A binder for this site on a DUF1488 family protein from Rhodospirillales has to cover a largely helical surface of leucine, isoleucine and aromatic side chains, while also accommodating the serines, histidines and charged residues among and around them. The starting design was a 65-residue helical minibinder.

Target sequence: MTFHIDDDASLCSIEILTEAVEMAFVPGVLELRTLRDALHDAMATKSADAVLLAYSAFSRVDREFRHRITHHALSLATIRRHAVGAPHPARRAS

Starting binder sequence: MSKLSLKEQLRFYKRNFLAVALAEIPDYAADLIEEAKKNGEDLKKTEKKAKKLIKEAKEIIKELQ

Predicted complex (target, then binder):
């Protein structure tokens, strides 16, 4: 497998998932460390093989940790979606 | 998705890894409801939260496609 990731949407998706894993990270839980490291490798190399390895690592994370990651990923994606679509109201009005 | 070849899986994940992850939100929402039942929590409030999560995930998955 020699394909590289070169589209912005795929790179952004990996970035969001990496941040979500960092937010859900628990030291001593090896499956989370494995996933975190795989996502960082995918971001660094942009290799299709690294992305597939990261997905495999994600699928092996315990259900409860996986769901915390997906919840964080949803929040982060929602924040980025709103940042693109509308000006963020500052706190200066309060 | 289990029927996809390795090459097809890679092309899918290259473009939509976040979408694949967010596709688990309905399962997370179901878990929230089951936990609310076990803990005696307000099921209507939890069901409303679950529906919101599913709606938000669907909207983002649609935008990723």
């Amino acid at each position: 497998m020699t394909f590289h990731i070169d589209d912005d949407a795929s790179l952004c998706s990996i970035e969001i998932l990496t941040e979500a894993v960092e937010m859900a990270f628990v030291p001593g839980v090896l499956e989370l460390r494995t996933l975190r490291d795989a996502l960082h490798d995918a971001m660094a190399t942009k290799s299709a093989d690294a992305v597939l390895l990261a997905y495999s690592a994600f699928s092996r994370v315990d259900r409860e940790f996986r769901h915390r990651i997906t919840h964080h990923a949803l929040s982060l994606a929602t924040i980025r979606r709103h940042a693109v679509g509308a000006p963020h109201p500052a706190r200066r009005a309060s | 998705m289990s029927k996809l070849s390795l090459k097809e899986q890679l092309r899918f994940y290259k473009r939509n890894f976040l979408a694949v992850a967010l596709a688990e939100i309905p399962d997370y929402a179901a878990d929230l409801i089951e936990e609310a039942k076990k803990n005696g929590e307000d099921l209507k409030k939890t069901e409303k939260k679950a529906k919101k999560l599913i709606k938000e995930a669907k909207e983002i998955i649609k935008e990723l496609q």

All structures and outcomes described here were computed, so they express how good an interface was predicted to be, with no experiment behind them.

In the starting model, the binder's first helix laid Phe17, Leu18, Leu22 and Ile25 against mostly nonpolar target residues. Binder Glu24 and Asp31 formed salt bridges with target Arg66 and Arg63, respectively, while Glu59 and Glu63 on the second helix paired with target Arg81. Each variant was made from, and compared with, the best design so far, called the reference.

## Variant 1: position 22

Changing binder leucine 22 to tyrosine made the modelled interaction much weaker. The leucine, on the first helix, had rested against target Ala73 and Leu74, whereas the variant could not be placed on the target with confidence. A rigid ring with a polar hydroxyl may fit this nonpolar patch poorly.

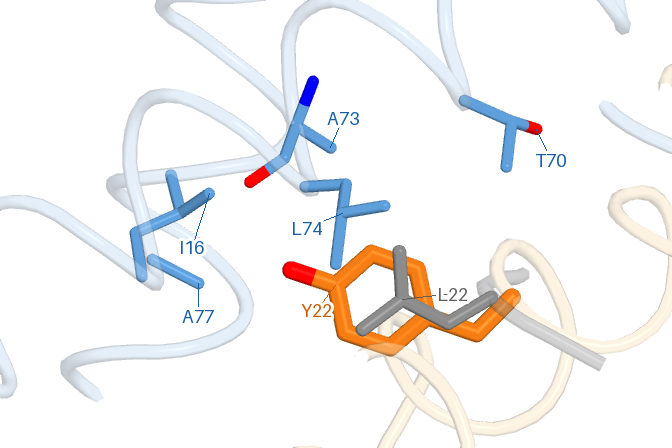
Leucine 22 to tyrosine, with the old side chain in gray, the new one in orange and target residues, including Ala73 and Leu74, in blue. Dashes in these pictures mark polar contacts in a single prediction; the text counts only contacts that most of the models share.

## Variant 2: position 10

The substitution of leucine 10 to tryptophan was expected to help, and it became the reference. Both side chains, early in the first helix, touched target Ala48. The indole offers more surface to bury, but the unchanged contact did not explain the gain.

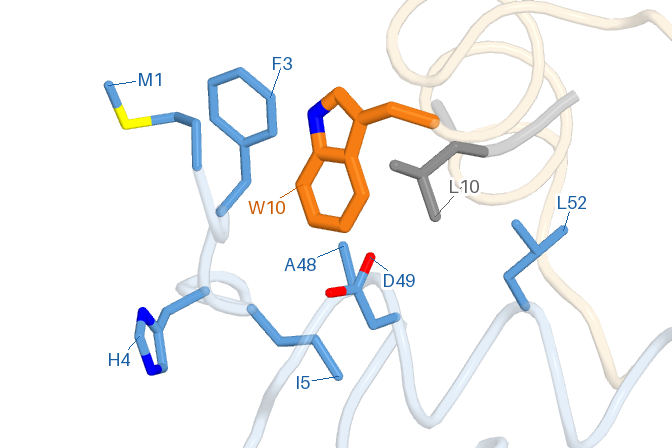
Leucine 10 to tryptophan, near target Phe3, Ala48 and Leu52.

## Variant 3: position 24

With glutamate 24 changed to glutamine, the modelled interaction got weaker. The glutamate had lain against target Arg66 and formed a salt bridge with it, while the neutral amide only grazed target Phe58, Arg66, His67 and Thr70. Glutamine may have kept the bulk of glutamate without the compensating attraction. A new contact between binder Ile60 and target Arg81 did not make up the difference.

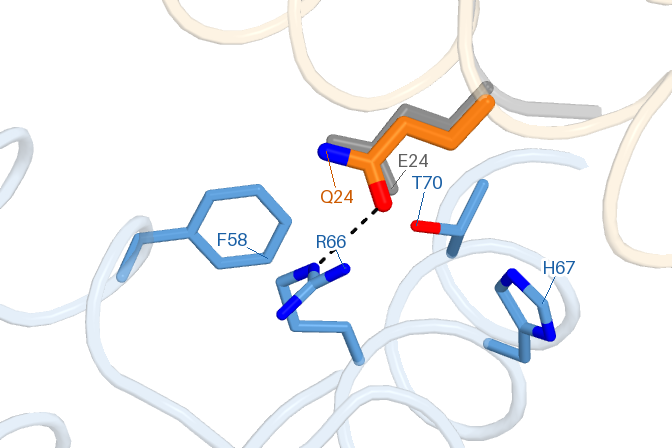
Glutamate 24 to glutamine, among target Phe58, Arg66, His67 and Thr70.

## Variant 4: position 24

Glutamate 24 to lysine was expected to hurt badly. No reliable binding arrangement emerged. A long, positive side chain had replaced the acidic partner of target Arg66, which makes charge repulsion a plausible cause.

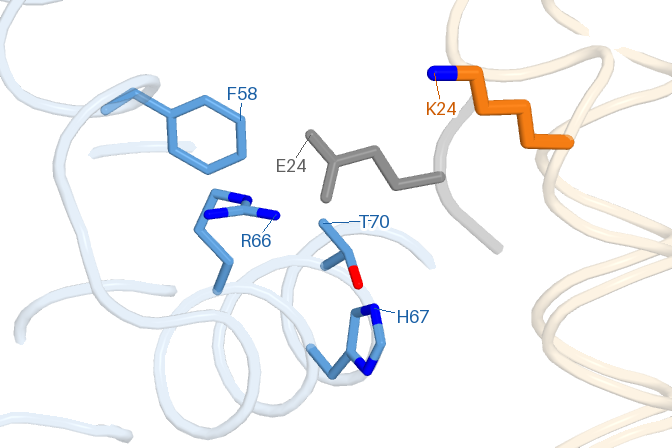
Glutamate 24 to lysine, with the variant laid onto the earlier design's pose beside target Phe58, Arg66, His67 and Thr70.

## Variant 5: position 14

The modelled interaction got stronger on changing lysine 14 to alanine, and this substitution joined Trp10 in the reference. Although the lysine had reached target His4, Ile5 and Ser10 in the starting model, it held no consistent contact once Trp10 was present. Alanine settled against target Ser10 and Ile14, the binder shifted, and its Trp10 gained contacts with target Ser10, Leu11 and Lys46. The small methyl group probably let this part of the first helix seat more closely.

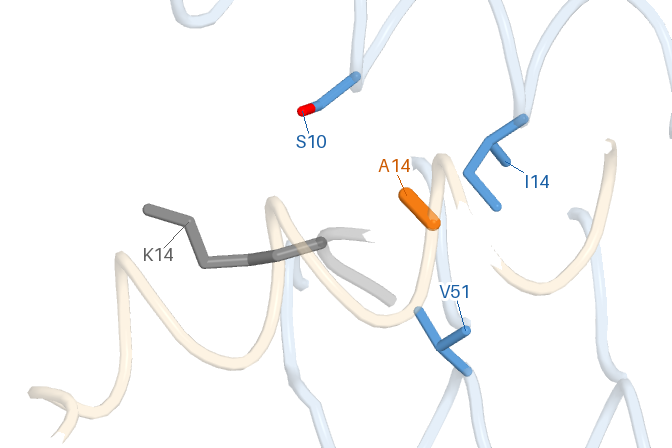
Lysine 14 to alanine, with the old binder laid onto the new pose near target Ser10, Ile14 and Val51.

## Variant 6: position 14

Enlarging alanine 14 to valine weakened the modelled interaction greatly. Valine still met target Ser10 and Ile14 and also reached Val51, and binder Tyr13 picked up target Tyr55. However, binder Trp10 lost target Leu11, Lys46 and Ser47. The branched side chain, which also suits helices less well than alanine, may have wedged this end of the binder away.

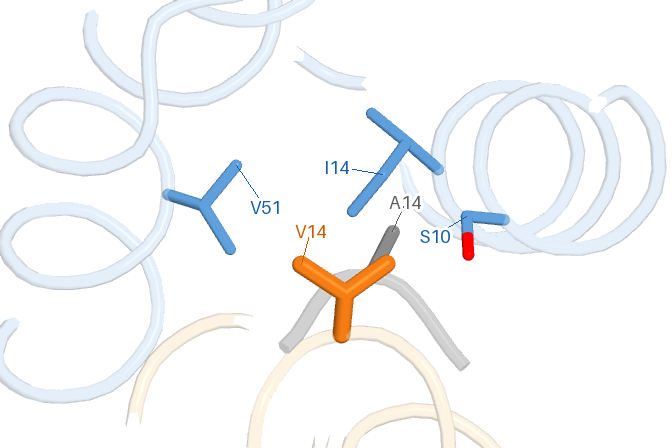
Alanine 14 to valine, beside target Ser10, Ile14 and Val51.

## Variant 7: position 22

Leucine 22 to methionine left the modelled interaction essentially unchanged and was not kept. Methionine preserved the contacts with target Ala73 and Leu74 and added Thr70, suggesting that a flexible nonpolar chain can stand in for leucine. Elsewhere, binder Glu59 and Ile60 gained packing against target Arg81, while binder Glu24 lost its packing against target Arg66.

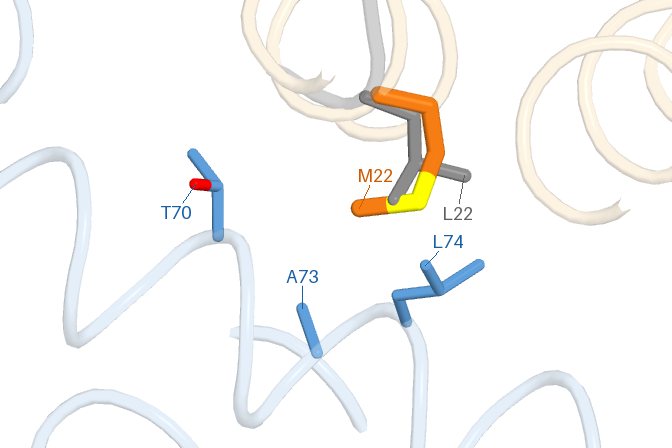
Leucine 22 to methionine, near target Thr70, Ala73 and Leu74.

## Variant 8: position 10

Reverting tryptophan 10 to leucine, now alongside Ala14, was expected to hurt. Tryptophan had spanned target Ser10, Leu11, Lys46, Ser47 and Ala48, whereas leucine lay against Phe3, Ala48 and Leu52. Binder Arg11 lost its hold on target Ser10 and binder Tyr13 left target Ala48, although binder Ala14 gained target Ile5. Leucine seemed unable to bridge the same stretch of surface, and its side chain had no hydrogen bond to offer instead.

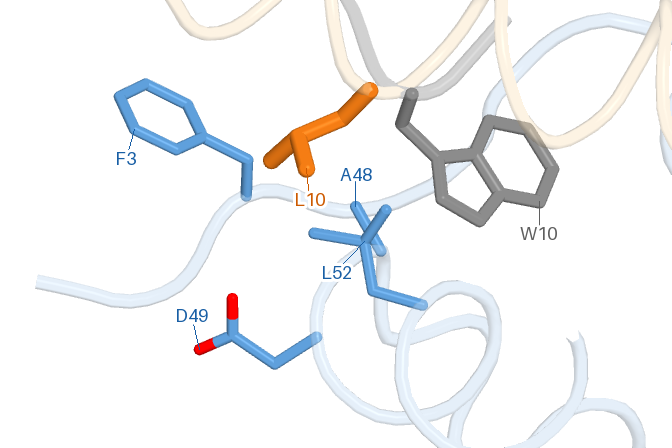
Tryptophan 10 to leucine, with the old binder laid onto the new pose near target Phe3, Ala48 and Leu52.

## Variant 9: position 15

A weaker modelled interaction followed the change of arginine 15 to glutamine. This first-helix arginine had leaned on target Ser10, while glutamine hydrogen-bonded to that serine and touched target Ala9. These contacts did not account for the decline, though the loss of positive charge may have contributed.

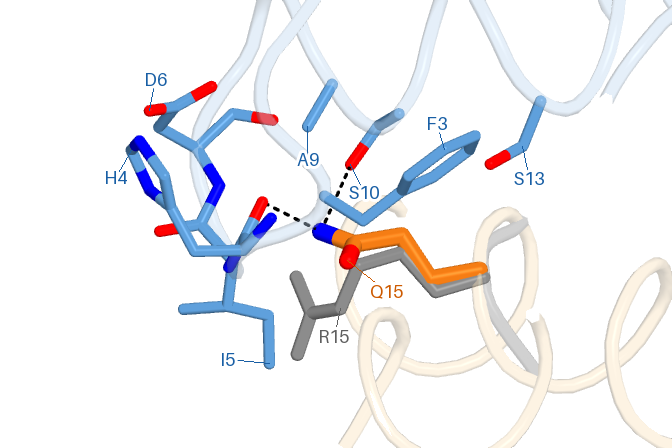
Arginine 15 to glutamine, near target Asp6, Ala9, Ser10 and Ser13.

## Variant 10: position 22

Changing leucine 22 to phenylalanine was expected to hurt. The ring kept leucine's contacts with target Ala73 and Leu74 and extended to Ala77, so wider contact did not mean a better fit. Together with the tyrosine and methionine variants, this suggested that the patch accepts aliphatic chains more readily than rigid rings.

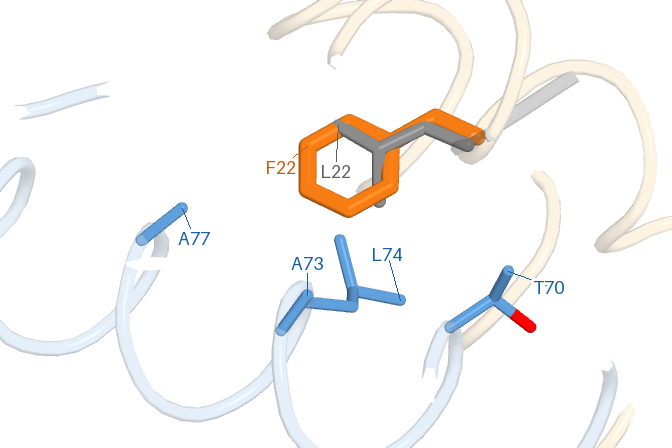
Leucine 22 to phenylalanine, beside target Thr70, Ala73, Leu74 and Ala77.

## Variant 11: position 25

The modelled interaction became far weaker when isoleucine 25 was changed to asparagine. Isoleucine had covered target Thr70 and Leu74 from the first helix, and the variant's placement was too uncertain to assign contacts. A small polar amide would presumably shield the target leucine poorly and be costly to remove from water.

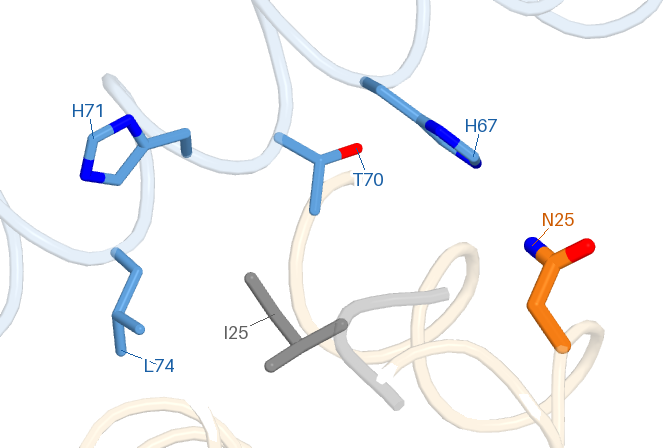
Isoleucine 25 to asparagine, with the variant laid onto the earlier design's pose near target His67, Thr70, His71 and Leu74.

## Variant 12: position 64

Leucine 64 to phenylalanine was expected neither to help nor to hurt, and the reference stood. At the end of the second helix, leucine had only brushed target Ser13, whereas the ring rested on Ala9, Cys12 and Ser13. Binder Ala14 and Leu18 also gained backbone hydrogen bonds with target Ser13. Losses elsewhere may have offset these gains, since binder Arg11 no longer packed against target Ser10, nor binder Phe17 against target Val51.

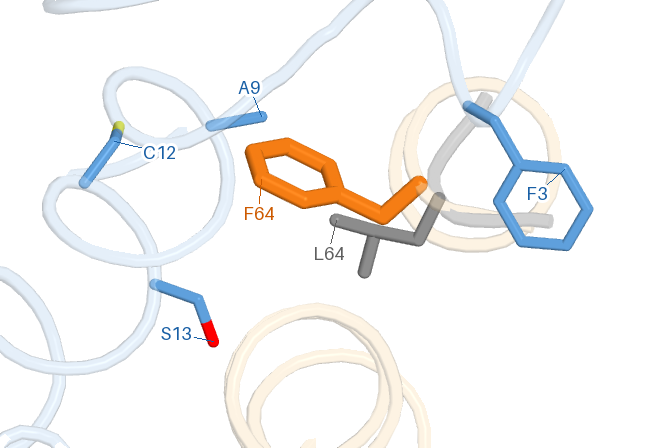
Leucine 64 to phenylalanine, near target Ala9, Cys12 and Ser13.

## Variant 13: position 10

Changing tryptophan 10 to glutamine made little difference to the modelled interaction, so tryptophan was retained. Of the indole's partners, glutamine kept only target Ala48, but it added Leu52 and a hydrogen bond to Asp49. Its neighbours adjusted too, with binder Arg11 moving from target Ser10 to Phe3, and binder Tyr13 from target Ala48 to Tyr55. The polar bond and rearranged packing apparently compensated for the missing ring.

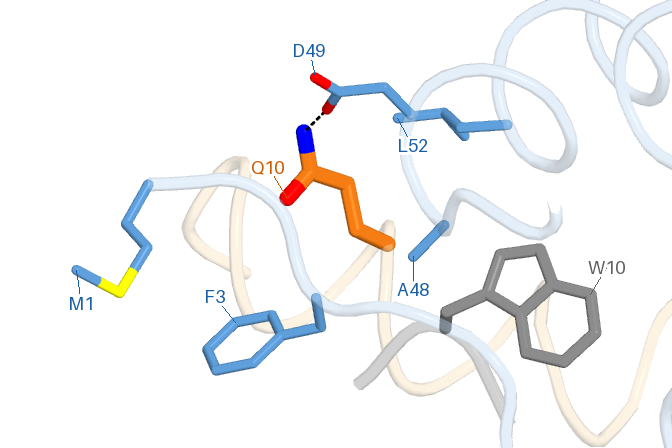
Tryptophan 10 to glutamine, with the old binder laid onto the new pose near target Ala48, Asp49 and Leu52.

## Variant 14: position 11

The modelled interaction held steady with arginine 11 changed to asparagine, which was not carried forward. Arginine had formed a salt bridge from the first helix to target Asp7. Asparagine gave this up but kept the packing and backbone hydrogen bond with target Ser10, added a further hydrogen bond there, and touched target Ile5 and Asp6. Binder Arg15 lost its contact with that serine, and the exchanges appeared to balance.

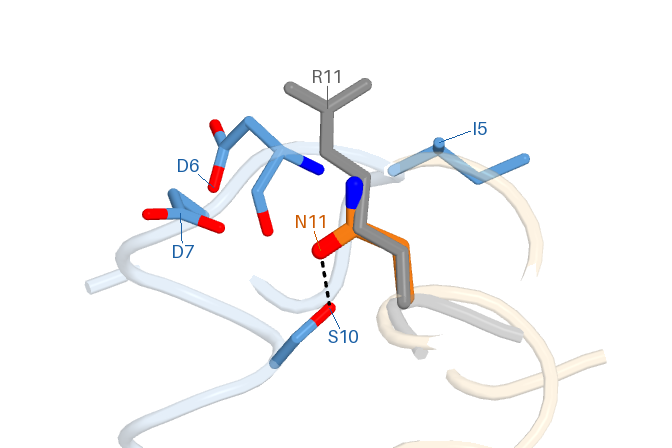
Arginine 11 to asparagine, among target Ile5, Asp6, Asp7 and Ser10.

## Variant 15: position 24

Shortening glutamate 24 to serine was expected to have no appreciable effect, and glutamate stayed. Serine made only glancing contact with target Thr70, giving up the packing against Phe58 and Arg66 as well as the salt bridge. The bridge therefore seemed dispensable, at least in this reference. A small side chain may avoid a cost paid by the longer glutamine and lysine, although those were tested before Ala14 was introduced.

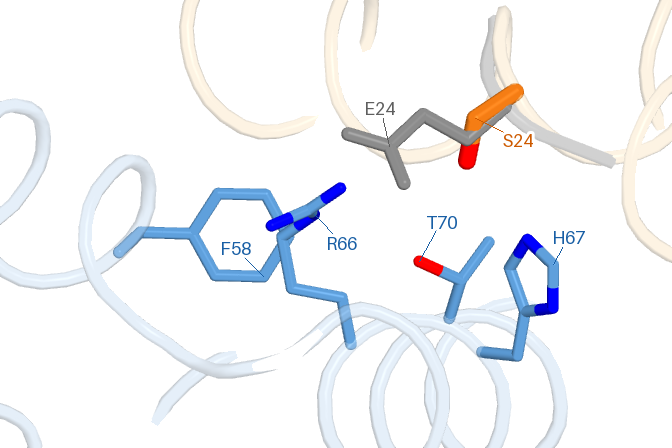
Glutamate 24 to serine, near target Phe58, Arg66, His67 and Thr70.

## Variant 16: position 15

Switching arginine 15 to glutamate made the modelled interaction weaker. Glutamate lost arginine's contact with target Ser10 and scarcely reached Ser13. That same Ser10 also lost its backbone hydrogen bond with binder Arg11 and its contact with binder Ala14, and binder Phe17 parted from target Leu39. Since glutamine also fared worse than arginine, a long, positive side chain may suit this region, which lies near target Asp6 and Asp7.

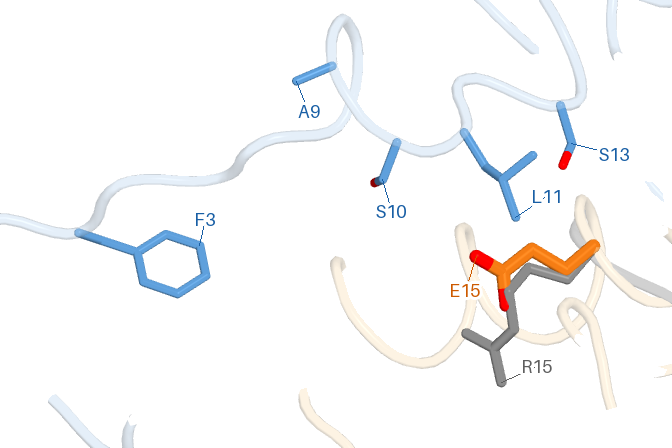
Arginine 15 to glutamate, beside target Ala9, Ser10 and Ser13.

## The final design and the target's preferences

The best design overall was variant 5, which combined leucine 10 to tryptophan with lysine 14 to alanine. Its interface was predicted with confidence, and its modelled interaction was much stronger than that of the starting binder.

Final binder sequence: MSKLSLKEQWRFYARNFLAVALAEIPDYAADLIEEAKKNGEDLKKTEKKAKKLIKEAKEIIKELQ

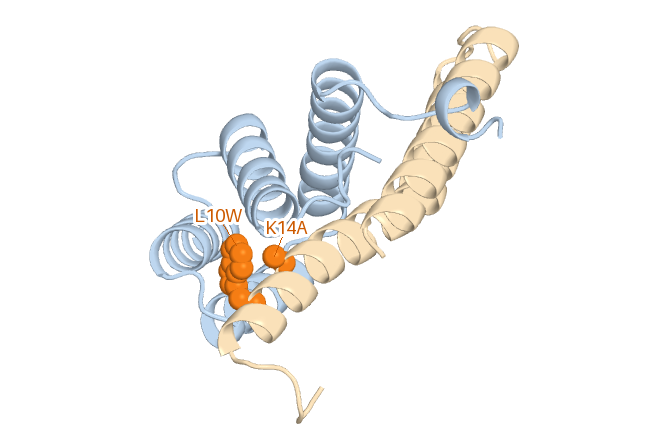
The final complex, with the target in pale blue, the binder in pale orange and the substituted side chains, Trp10 and Ala14, as orange spheres.

The predictions favored a binder whose first helix presented a nonpolar face, with leucine or methionine at position 22 against target Ala73 and Leu74, and isoleucine at 25 over target Thr70 and Leu74. Binder Phe17 sat among target Leu17, Leu39, Tyr55 and Phe58, flanked by binder Tyr13 and Leu18. Farther out, binder Tyr28 hydrogen-bonded to target His71, and binder Asp31, Glu59 and Glu63 paired with target arginines. Phe17 and these supporting residues were never varied, so their importance was inferred from contacts alone.

Near target Ser10, the models preferred a small alanine at binder position 14 and arginine at 15. Position 10 did best with a broad tryptophan or a hydrogen-bonding glutamine, position 11 accepted arginine or asparagine, and position 24 accepted glutamate or serine. The predictions argued against leucine at 10, lysine at 14, glutamine or glutamate at 15, phenylalanine at 22 and glutamine at 24. They weighed most heavily against a branched valine at 14, a tyrosine ring at 22, a positive lysine at 24 and a polar asparagine at 25.